User: The target is a bacterial core-binding (CB) domain-containing protein: MDVMLKFKNEFFEERKDLLSKNHVYRNHITKFIKYLSLPDVQLSNAPARININVIEECIRYYHNEGELNSRSTMESHLESVKSFYDYLSETGKATDIFSNYNYSKFKDEIVEKYSLLEPVERGSYKCEDIKTILIELDKAIDNFQDEVAGVREEERHLQRIILRLFIKLTLIAPAKRSVITSIKKSDFTEEYKKLLINGIDVNIPCGLSRDLCAALKYAESKNKGSIKEEDNLFEYLYKYKGKFRVESLNTWFYNIAQDFGVMEDMCKGKKTLAVEPIKNMVIQMMVDNLINPVFISKIAGLTLTMIEATYYPKDWSAKREEDINKCINKSIAQNDYYCYV

The starting minibinder is: GDAEEAALRAVAALLENAVGNMALDRQEEGELSKEEAHALQQEFLEMAEPEINYENFEEMKAKSPPGESDDDVVLDLAEAYVDELYEELARR

Backbone model:
């Protein structure tokens, strides 16, 4: 039995309780020992010759085999092998080959070298990005020719109508995706001039009111029936094509961004294109414009603690000192007692 | 050929974006830690990756209306996989 294989078997038995809670360690350490036994490697009987370079070559081997393709898999592998070497060092069977390494820097270098899949982040948008999307959506919706459209062209048209409404509703009421997609016909009043959302009556701009009416008229002709008070808006609009899935908005947003040739830098594997960051953009604009955070909290459906933590940097008040003073003075200057201050 | 390879890459790119958003949705809702969300991202990409092939692309094309473009077939195939992954997520 090879020396390193023997050490693995001893580790698995002597740390049985620890490893029963962490089955991933067993798999990675087994892969490590298998690598050491390969004909081209032959290090399974030479523990003193195993160093940090051998650890990286093992990662390279499994990456080239298609078995290690993400930061998560790489980190699990390294953590498993490091745990094994902690045991070997503790029991006097090998030296700690991980000492004196910047472990974080080593991981980052491996990720870059092999282009491993990294955890994703939401994209973020500038007002110009969203403006461009809305302009292109208007053009595409206005240019649609129902008389000559095929089945797929009709589906794209409906997706564009729905996505345009979702974006515009988020822009006037920056609530969670789940809240916007839960809007019912009964939440609208005054012929789509007002919307009740998060307990707040929000005024709907004339353009959006027209878009809502046009979308509902189009869907009515396809559904052979008017929307009812209890109906979900988005479910009704998509009804003649099938089940509306809230998550489809992100797929449609991705496709439209690709079709229009915008936001291409978001498609490089670190960030996702999604509709959710539109809300964050709007809230940040409200903060930057000194909107009362209680108002933001109410319309967004977020706590004041979350608003402060997410949208107000630690140095916000120091950077805005003059604006804060101006707001205070404007308020008190409108009171009768100001003449006596 | 080159056209089919570009189509399969487009399906993969769309799925990478969708799976990333699936993971982020769960993380932001507090259902998953950052580490758990990344593990879900990896698992779902590994489940989907073998299904992104010429045979499955041609099957979707055969189910499509006559004369449908390869771009539309890409969207249909990707949307079908996104739906399957969401159903798997709901079962968990």
């Amino acid at each position: 039995m090879d020396v390193m294989l023997k050490f693995k078997n001893e580790f698995f038995e002597e740390r049985k309780d620890l490893l029963s809670k962490n089955h991933v360690y067993r798999n990675h350490i087994t892969k490590f020992i298998k690598y050491l036994s390969l004909p081209d490697v032959q290090l399974s009987n030479a523990p003193a010759r195993i160093n940090i370079n051998v650890i990286e070559e093992c990662i390279r081997y499994y990456h080239n085999e298609g078995e290690l393709n993400s930061r998560s898999t790489m980190e699990s592998h390294l953590e498993s092998v490091k745990s094994f070497y902690d045991y070997l060092s503790e029991t006097g069977k090998a030296t700690d080959i991980f000492s004196n390494y910047n472990y974080s820097k080593f991981k980052d270098e491996i990720v870059e070298k092999y282009s491993l899949l990294e955890p994703v982040e939401r994209g973020s948008y500038k007002c110009e990005d969203i403006k461009t999307i809305l302009i292109e959506l208007d053009k595409a919706i206005d240019n649609f020719q129902d008389e000559v459209a095929g089945v797929r062209e009709e589906e794209r048209h409906l997706q564009r109508i729905i996505l345009r409404l979702f974006i515009k509703l988020t822009l006037i009421a920056p609530a969670k995706r789940s809240v916007i997609t839960s809007i019912k016909k009964s939440d609208f009043t005054e012929e789509y001039k007002k919307l009740l959302i998060n307990g707040i009556d929000v005024n709907i701009p004339c353009g959006l009111s027209r878009d809502l009416c046009a979308a509902l008229k189009y869907a009515e002709s396809k559904n052979k029936g008017s929307i009812k008070e209890e109906d979900n808006l988005f479910e009704y609009l998509y009804k003649y094509k099938g089940k509306f899935r809230v998550e489809s908005l992100n797929t449609w947003f991705y496709n439209i961004a690709q079709d229009f040739g915008v936001m291409e830098d978001m498609c490089k594997g670190k960030k996702t294109l999604a509709v959710e960051p539109i809300k964050n953009m709007v809230i940040q604009m409200m903060v930057d414009n000194l909107i009362n955070p209680v108002f933001i909290s109410k319309i967004a459906g977020l706590t004041l603690t979350m608003i402060e933590a997410t949208y107000y940097p630690k140095d916000w008040s120091a950077k805005r000192e003059e604006d804060i003073n101006k707001c205070i003075n404007k308020s008190i200057a409108q009171n009768d007692y100001y003449c006596y201050v | 050929g080159d056209a089919e390879e570009a189509a399969l890459r487009a399906v993969a790119a769309l799925l990478e974006n969708a799976v990333g958003n699936m993971a982020l949705d769960r993380q932001e809702e507090g259902e998953l830690s950052k580490e758990e969300a990344h593990a879900l991202q990896q698992e779902f990409l590994e489940m989907a990756e073998p299904e992104i092939n010429y045979e499955n692309f041609e099957e979707m094309k055969a189910k499509s209306p006559p004369g449908e473009s390869d771009d539309d077939v890409v969207l249909d195939l990707a949307e079908a996989y996104v739906d399957e992954l969401y159903e798997e997520l709901a079962r968990r």

Model: All structures and outcomes here are predicted rather than measured, so real binding may differ.

User: Does the binder's Leu24→Ala/Glu68→Ala/Tyr86→Arg favour or disfavour binding?

Model: Leu24 in helix 1 rests against target Val120, Glu121 and Arg122, loop residue Glu68 grazes target Arg152, and Tyr86 in helix 4 meets target Glu247. The combination is predicted to disfavour binding. Ala24 keeps only Arg122, Ala68 loses contact, and Arg86 approaches target Arg245, suggesting lost packing and charge repulsion. The start remains the reference, the design each round builds on.

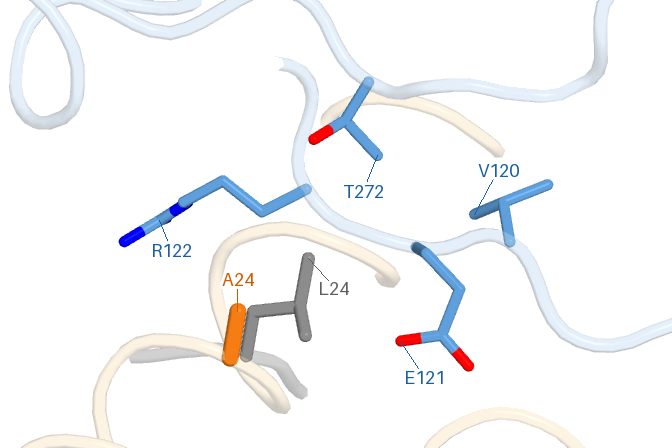
Leu24→Ala beside target Val120, Glu121 and Arg122, with the old side chain gray, the new orange and target residues blue. The close-ups each come from a single predicted structure, whose polar contacts are dashed; the text goes by what most predictions agree on, which may be fewer bonds.

User: With Ala3→Asp/Glu58→Gln/Glu79→Arg, does the binder become less sticky?

Model: Ala3 and Glu58 lack stable contacts, while Glu79 in helix 4 lies near target Glu155. Yes, it is modelled as less sticky. None of the new residues engages steadily, and binder Asn17 and His38 lose some packing, for no clear reason.

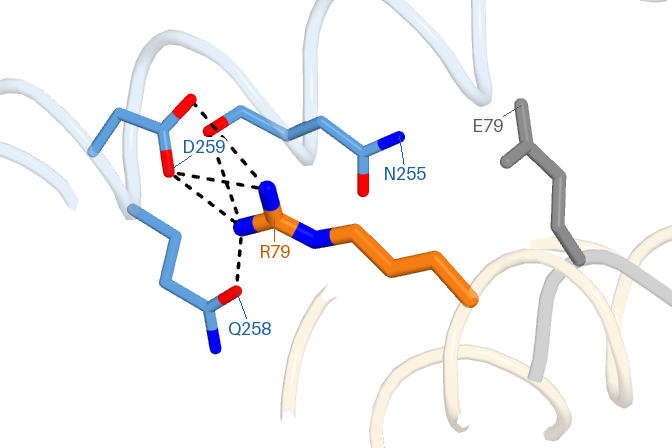
Glu79→Arg near target Asn255, Gln258 and Asp259.

User: Up, down or flat: how does Gln41→Glu/Leu75→Ile/Val82→Ala affect binding?

Model: Gln41 in helix 2 touches target Leu117 and Val120. In helix 4, Leu75 meets target Arg156 and Asn255, and Val82 brushes target Thr251. Predicted binding goes sharply down. The binder shifts, Glu41 and Ala82 disengage, and Ile75 keeps only Asn255, so lost packing may be responsible.

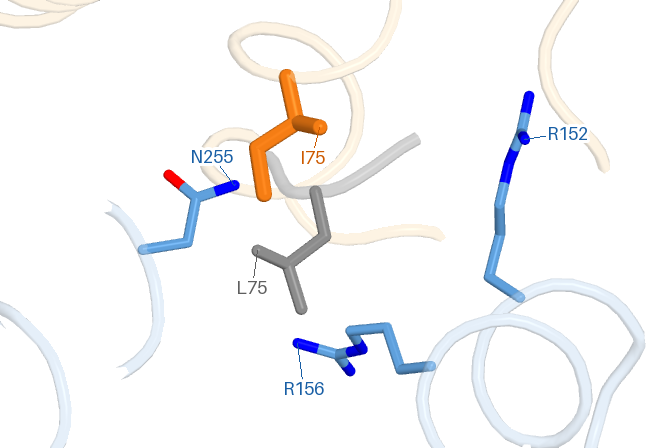
Leu75→Ile with target Arg152, Arg156 and Asn255.

User: Does Leu24→Ile/Asp72→Asn/Leu75→Tyr damage the interface?

Model: Besides both leucines, this replaces Asp72 in helix 4, which touches target Arg152 and forms a salt bridge with target Arg156. Yes, binding is expected to suffer badly. The binder shifts, the bridge disappears, and Ile24 trades target Val120 and Glu121 for Thr272. Both charge and shape may contribute.

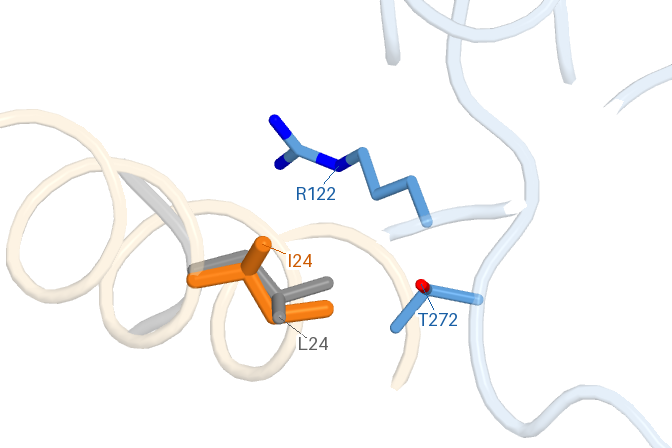
Leu24→Ile beside target Arg122 and Thr272.

User: Does Leu14→Tyr/His38→Glu/Leu75→Gln favour or disfavour binding?

Model: Leu14 in helix 1 meets target Thr251 and Tyr254, His38 in helix 2 meets target Ser72 and Leu117 through Pro119, and Leu75 meets target Arg156 and Asn255. The set is predicted to favour binding and becomes the reference. Tyr14 adds a hydrogen bond to target Asn255, and Glu38 exchanges packing for one to target Ser70. Gln75 bonds to target Arg152, Arg156, Gln258, Asp259 and the Asn255 backbone. An amide both donates and accepts hydrogen bonds, which probably suits this polar patch, though no replacement is tested alone.

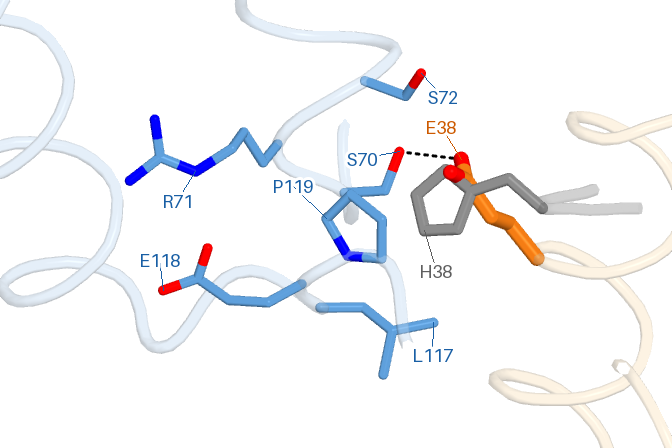
His38→Glu with target Ser70, Ser72, Leu117 and Pro119.

User: Is the binder less sticky with Val11→Leu/Val82→Ile/Tyr86→His?

Model: Val11 has no stable partner, Val82 grazes target Thr251, and Tyr86 touches target Glu247. No, it is predicted to be stickier, and all three replacements join the reference. Leu11 and Ile82 add no contacts, while His86 reaches target Arg245 as well as Glu247, perhaps fitting better between them.

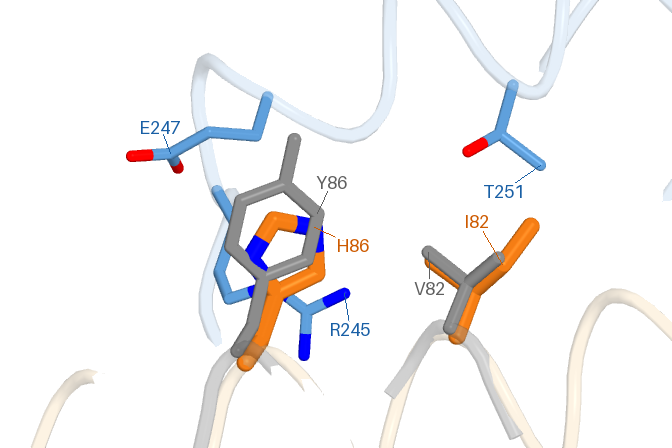
Tyr86→His/Val82→Ile near target Arg245, Glu247 and Thr251.

User: Up, down or flat for Asp25→Pro/Glu38→Pro/Leu45→Val?

Model: Asp25 in helix 1 forms salt bridges with target Arg122 and Arg177, while Glu38 and Leu45 now only skim the area around target Leu117. Computed binding is far down. The binder cannot be placed reliably, plausibly because prolines disrupt helices and Asp25's charge is gone.

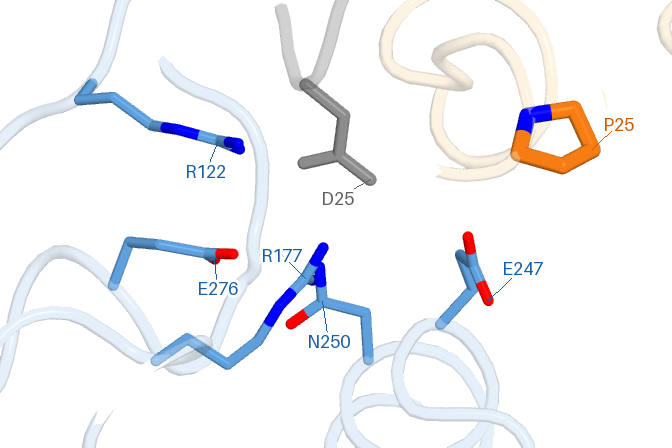
Asp25→Pro overlaid on the reference pose, near target Arg122 and Arg177.

User: Would Tyr14→Phe/Leu24→Ile/Glu68→Arg damage the interface?

Model: Tyr14 hydrogen-bonds to target Asn255 and the Thr251 backbone, Leu24 covers target Val120 through Arg122, and Glu68 now pairs with target Arg152. Yes, predicted binding suffers greatly. In a shifted pose, Phe14 lacks those hydrogen bonds, Ile24 only grazes Arg122, and Arg68 disengages. The missing hydroxyl, altered branching and reversed charge could all matter.

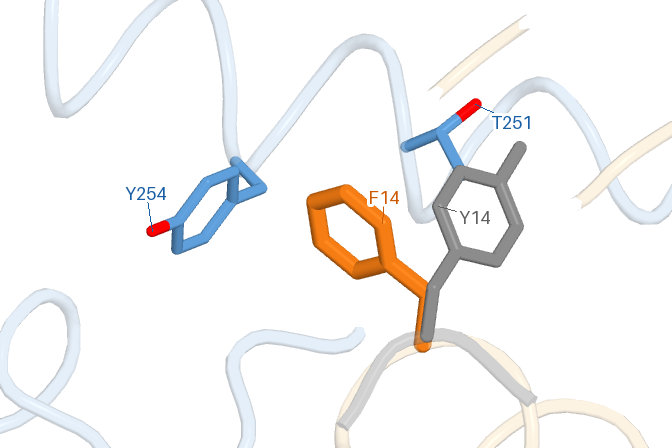
Tyr14→Phe beside target Thr251 and Tyr254.

User: Comment on whether Glu38→Ser/Glu79→Arg/Ile82→Thr favours binding.

Model: Glu38 and Ile82 make marginal contact, while Glu79 now engages target Arg156, Thr251 and Asn255. The prediction is strongly unfavourable. Ser38 stays marginal, Thr82 loses contact, and Arg79 merely brushes target Gln159. Arginine probably suits this arginine-rich patch poorly, and binder Tyr14 and Gln75 lose contacts too.

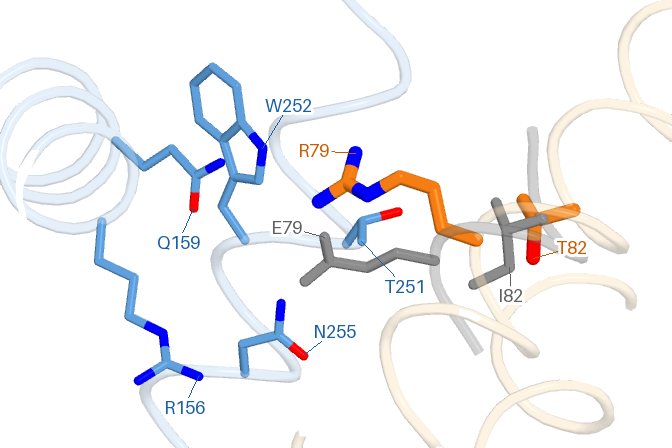
Glu79→Arg/Ile82→Thr with target Arg156, Gln159, Thr251 and Asn255.

User: Does Asn17→Lys/Leu24→Phe/Glu79→Asp make the binder less sticky?

Model: Asn17 in helix 1 lies against target Tyr254 and Thr272 and bonds to the target's Leu273 backbone; Leu24 and Glu79 sit as described. Yes, it is expected to be far less sticky. No dependable pose emerges, so the cause is uncertain, but changed side-chain lengths may spoil the fit.

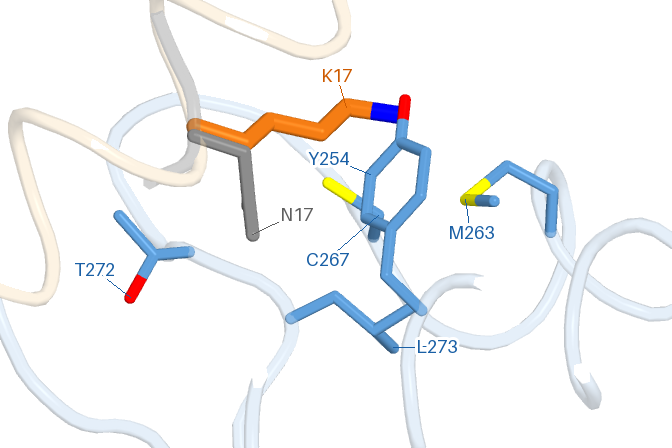
Asn17→Lys overlaid on the reference pose, near target Tyr254, Thr272 and Leu273.

User: Does binding go up, down or stay flat with Asn21→Gln/Leu24→Ile/Glu68→Arg?

Model: Asn21 in helix 1 hydrogen-bonds to target Arg122, Thr272 and the Leu273 backbone. Leu24 also touches Arg122, and Glu68 pairs with target Arg152. Modelled binding drops steeply, with no settled placement. The latter two replacements also appeared in an earlier losing round, so glutamine's extra length cannot be singled out.

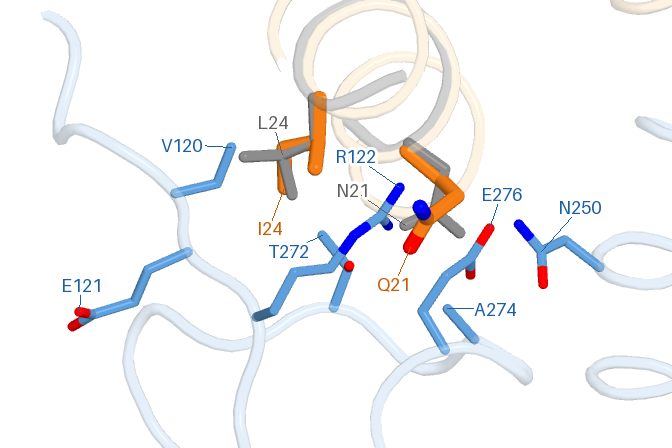
Asn21→Gln/Leu24→Ile overlaid on the reference pose, near target Val120, Arg122 and Thr272.

User: Is Asn21→His/Gln41→Arg/Gln75→Asp damaging to the interface?

Model: These amides contact the target around Thr272, Val120 and Asp259, respectively. Yes, binding is predicted to suffer severely. The binder's position becomes uncertain; bulkier residues may crowd the target loops, and Asp75 may repel Asp259.

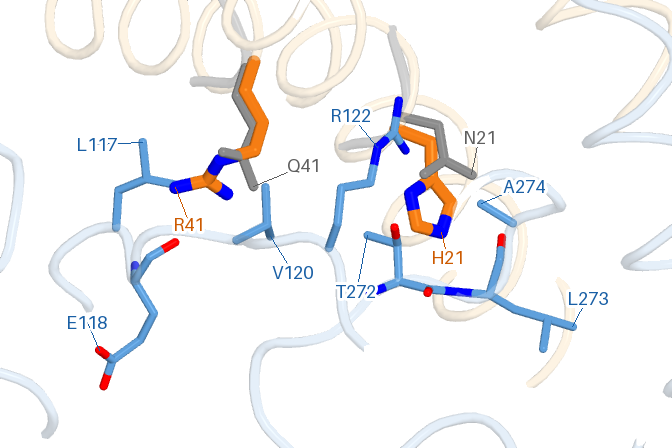
Asn21→His/Gln41→Arg overlaid on the reference pose, near target Leu117, Val120, Arg122 and Thr272.

User: Does Glu68→Trp/Asp72→Glu/Gln75→Asn favour or disfavour binding?

Model: Both acids form salt bridges with target Arg152, which is also among Gln75's hydrogen-bond partners. The set strongly disfavours predicted binding. Trp68 leans on Arg152 without a bridge, Glu72 disengages, and Asn75 retains only packing against target Asn255. Reach seems to matter even when the functional group is preserved.

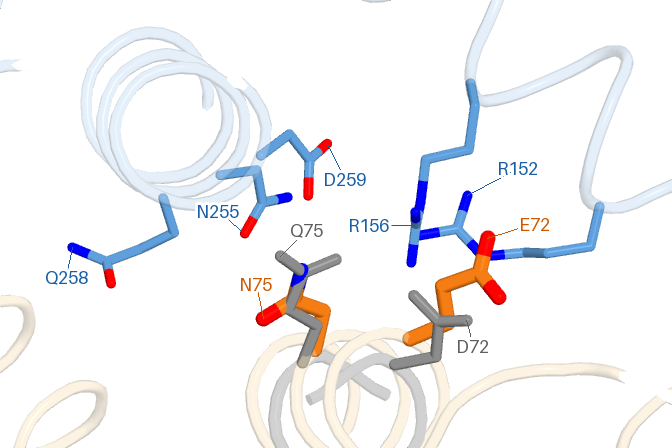
Gln75→Asn/Asp72→Glu with target Arg152, Arg156, Asn255, Gln258 and Asp259.

User: With Asn21→Arg/Leu24→Ala/Asp83→Ser, is the binder less sticky?

Model: Asn21 and Leu24 both contact target Arg122, and Asp83 in helix 4 pairs with target Arg245. Yes, it is computed to be much less sticky, with no trustworthy pose. Arg21 may repel Arg122, while the smaller residues probably give up packing and a salt bridge.

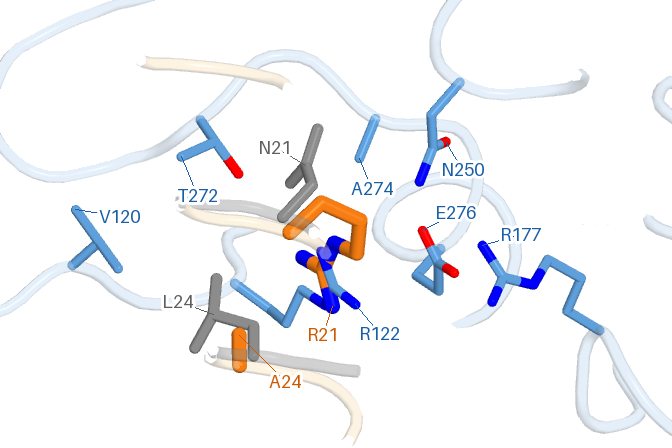
Asn21→Arg/Leu24→Ala overlaid on the reference pose, near target Val120, Arg122 and Thr272.

User: Which design is best overall, and what does this target want?

Model: The reference carrying Val11→Leu/Leu14→Tyr/His38→Glu/Leu75→Gln/Val82→Ile/Tyr86→His is predicted to bind far better than the start: GDAEEAALRALAAYLENAVGNMALDRQEEGELSKEEAEALQQEFLEMAEPEINYENFEEMKAKSPPGESDDDVVQDLAEAYIDELHEELARR

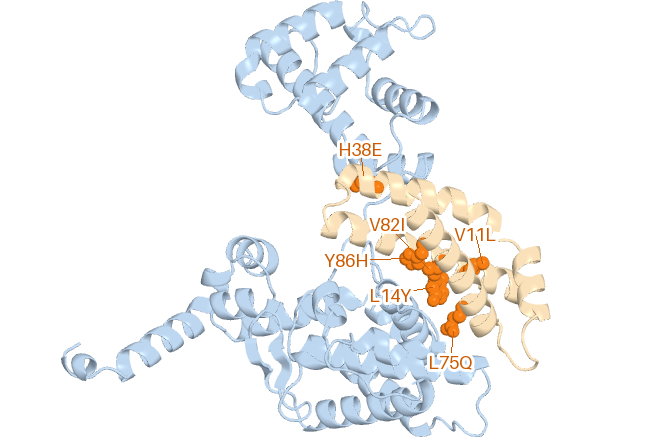
The final complex, with the target pale blue, the binder pale orange and changed side chains as orange spheres.

Because replacements come in groups, individual preferences are inferred. On binder helix 1, the predictions favour Tyr14 for packing and hydrogen bonding, compact amides at Asn17 and Asn21, leucine at 24 against the target loop, and acidic Asp25 and Glu28 facing target Arg122. On helix 2, they favour neutral Gln41 against target Leu117 and Val120.

In and near helix 4, they favour Gln75's long amide, with acids at 68, 72, 76 and 79 facing target Arg152 and Arg156, and Asp83 and His86 beside target Arg245. They argue against helical prolines, positive charges facing the target's arginines, reshaping Leu24, and altering the reach of well-placed polar side chains.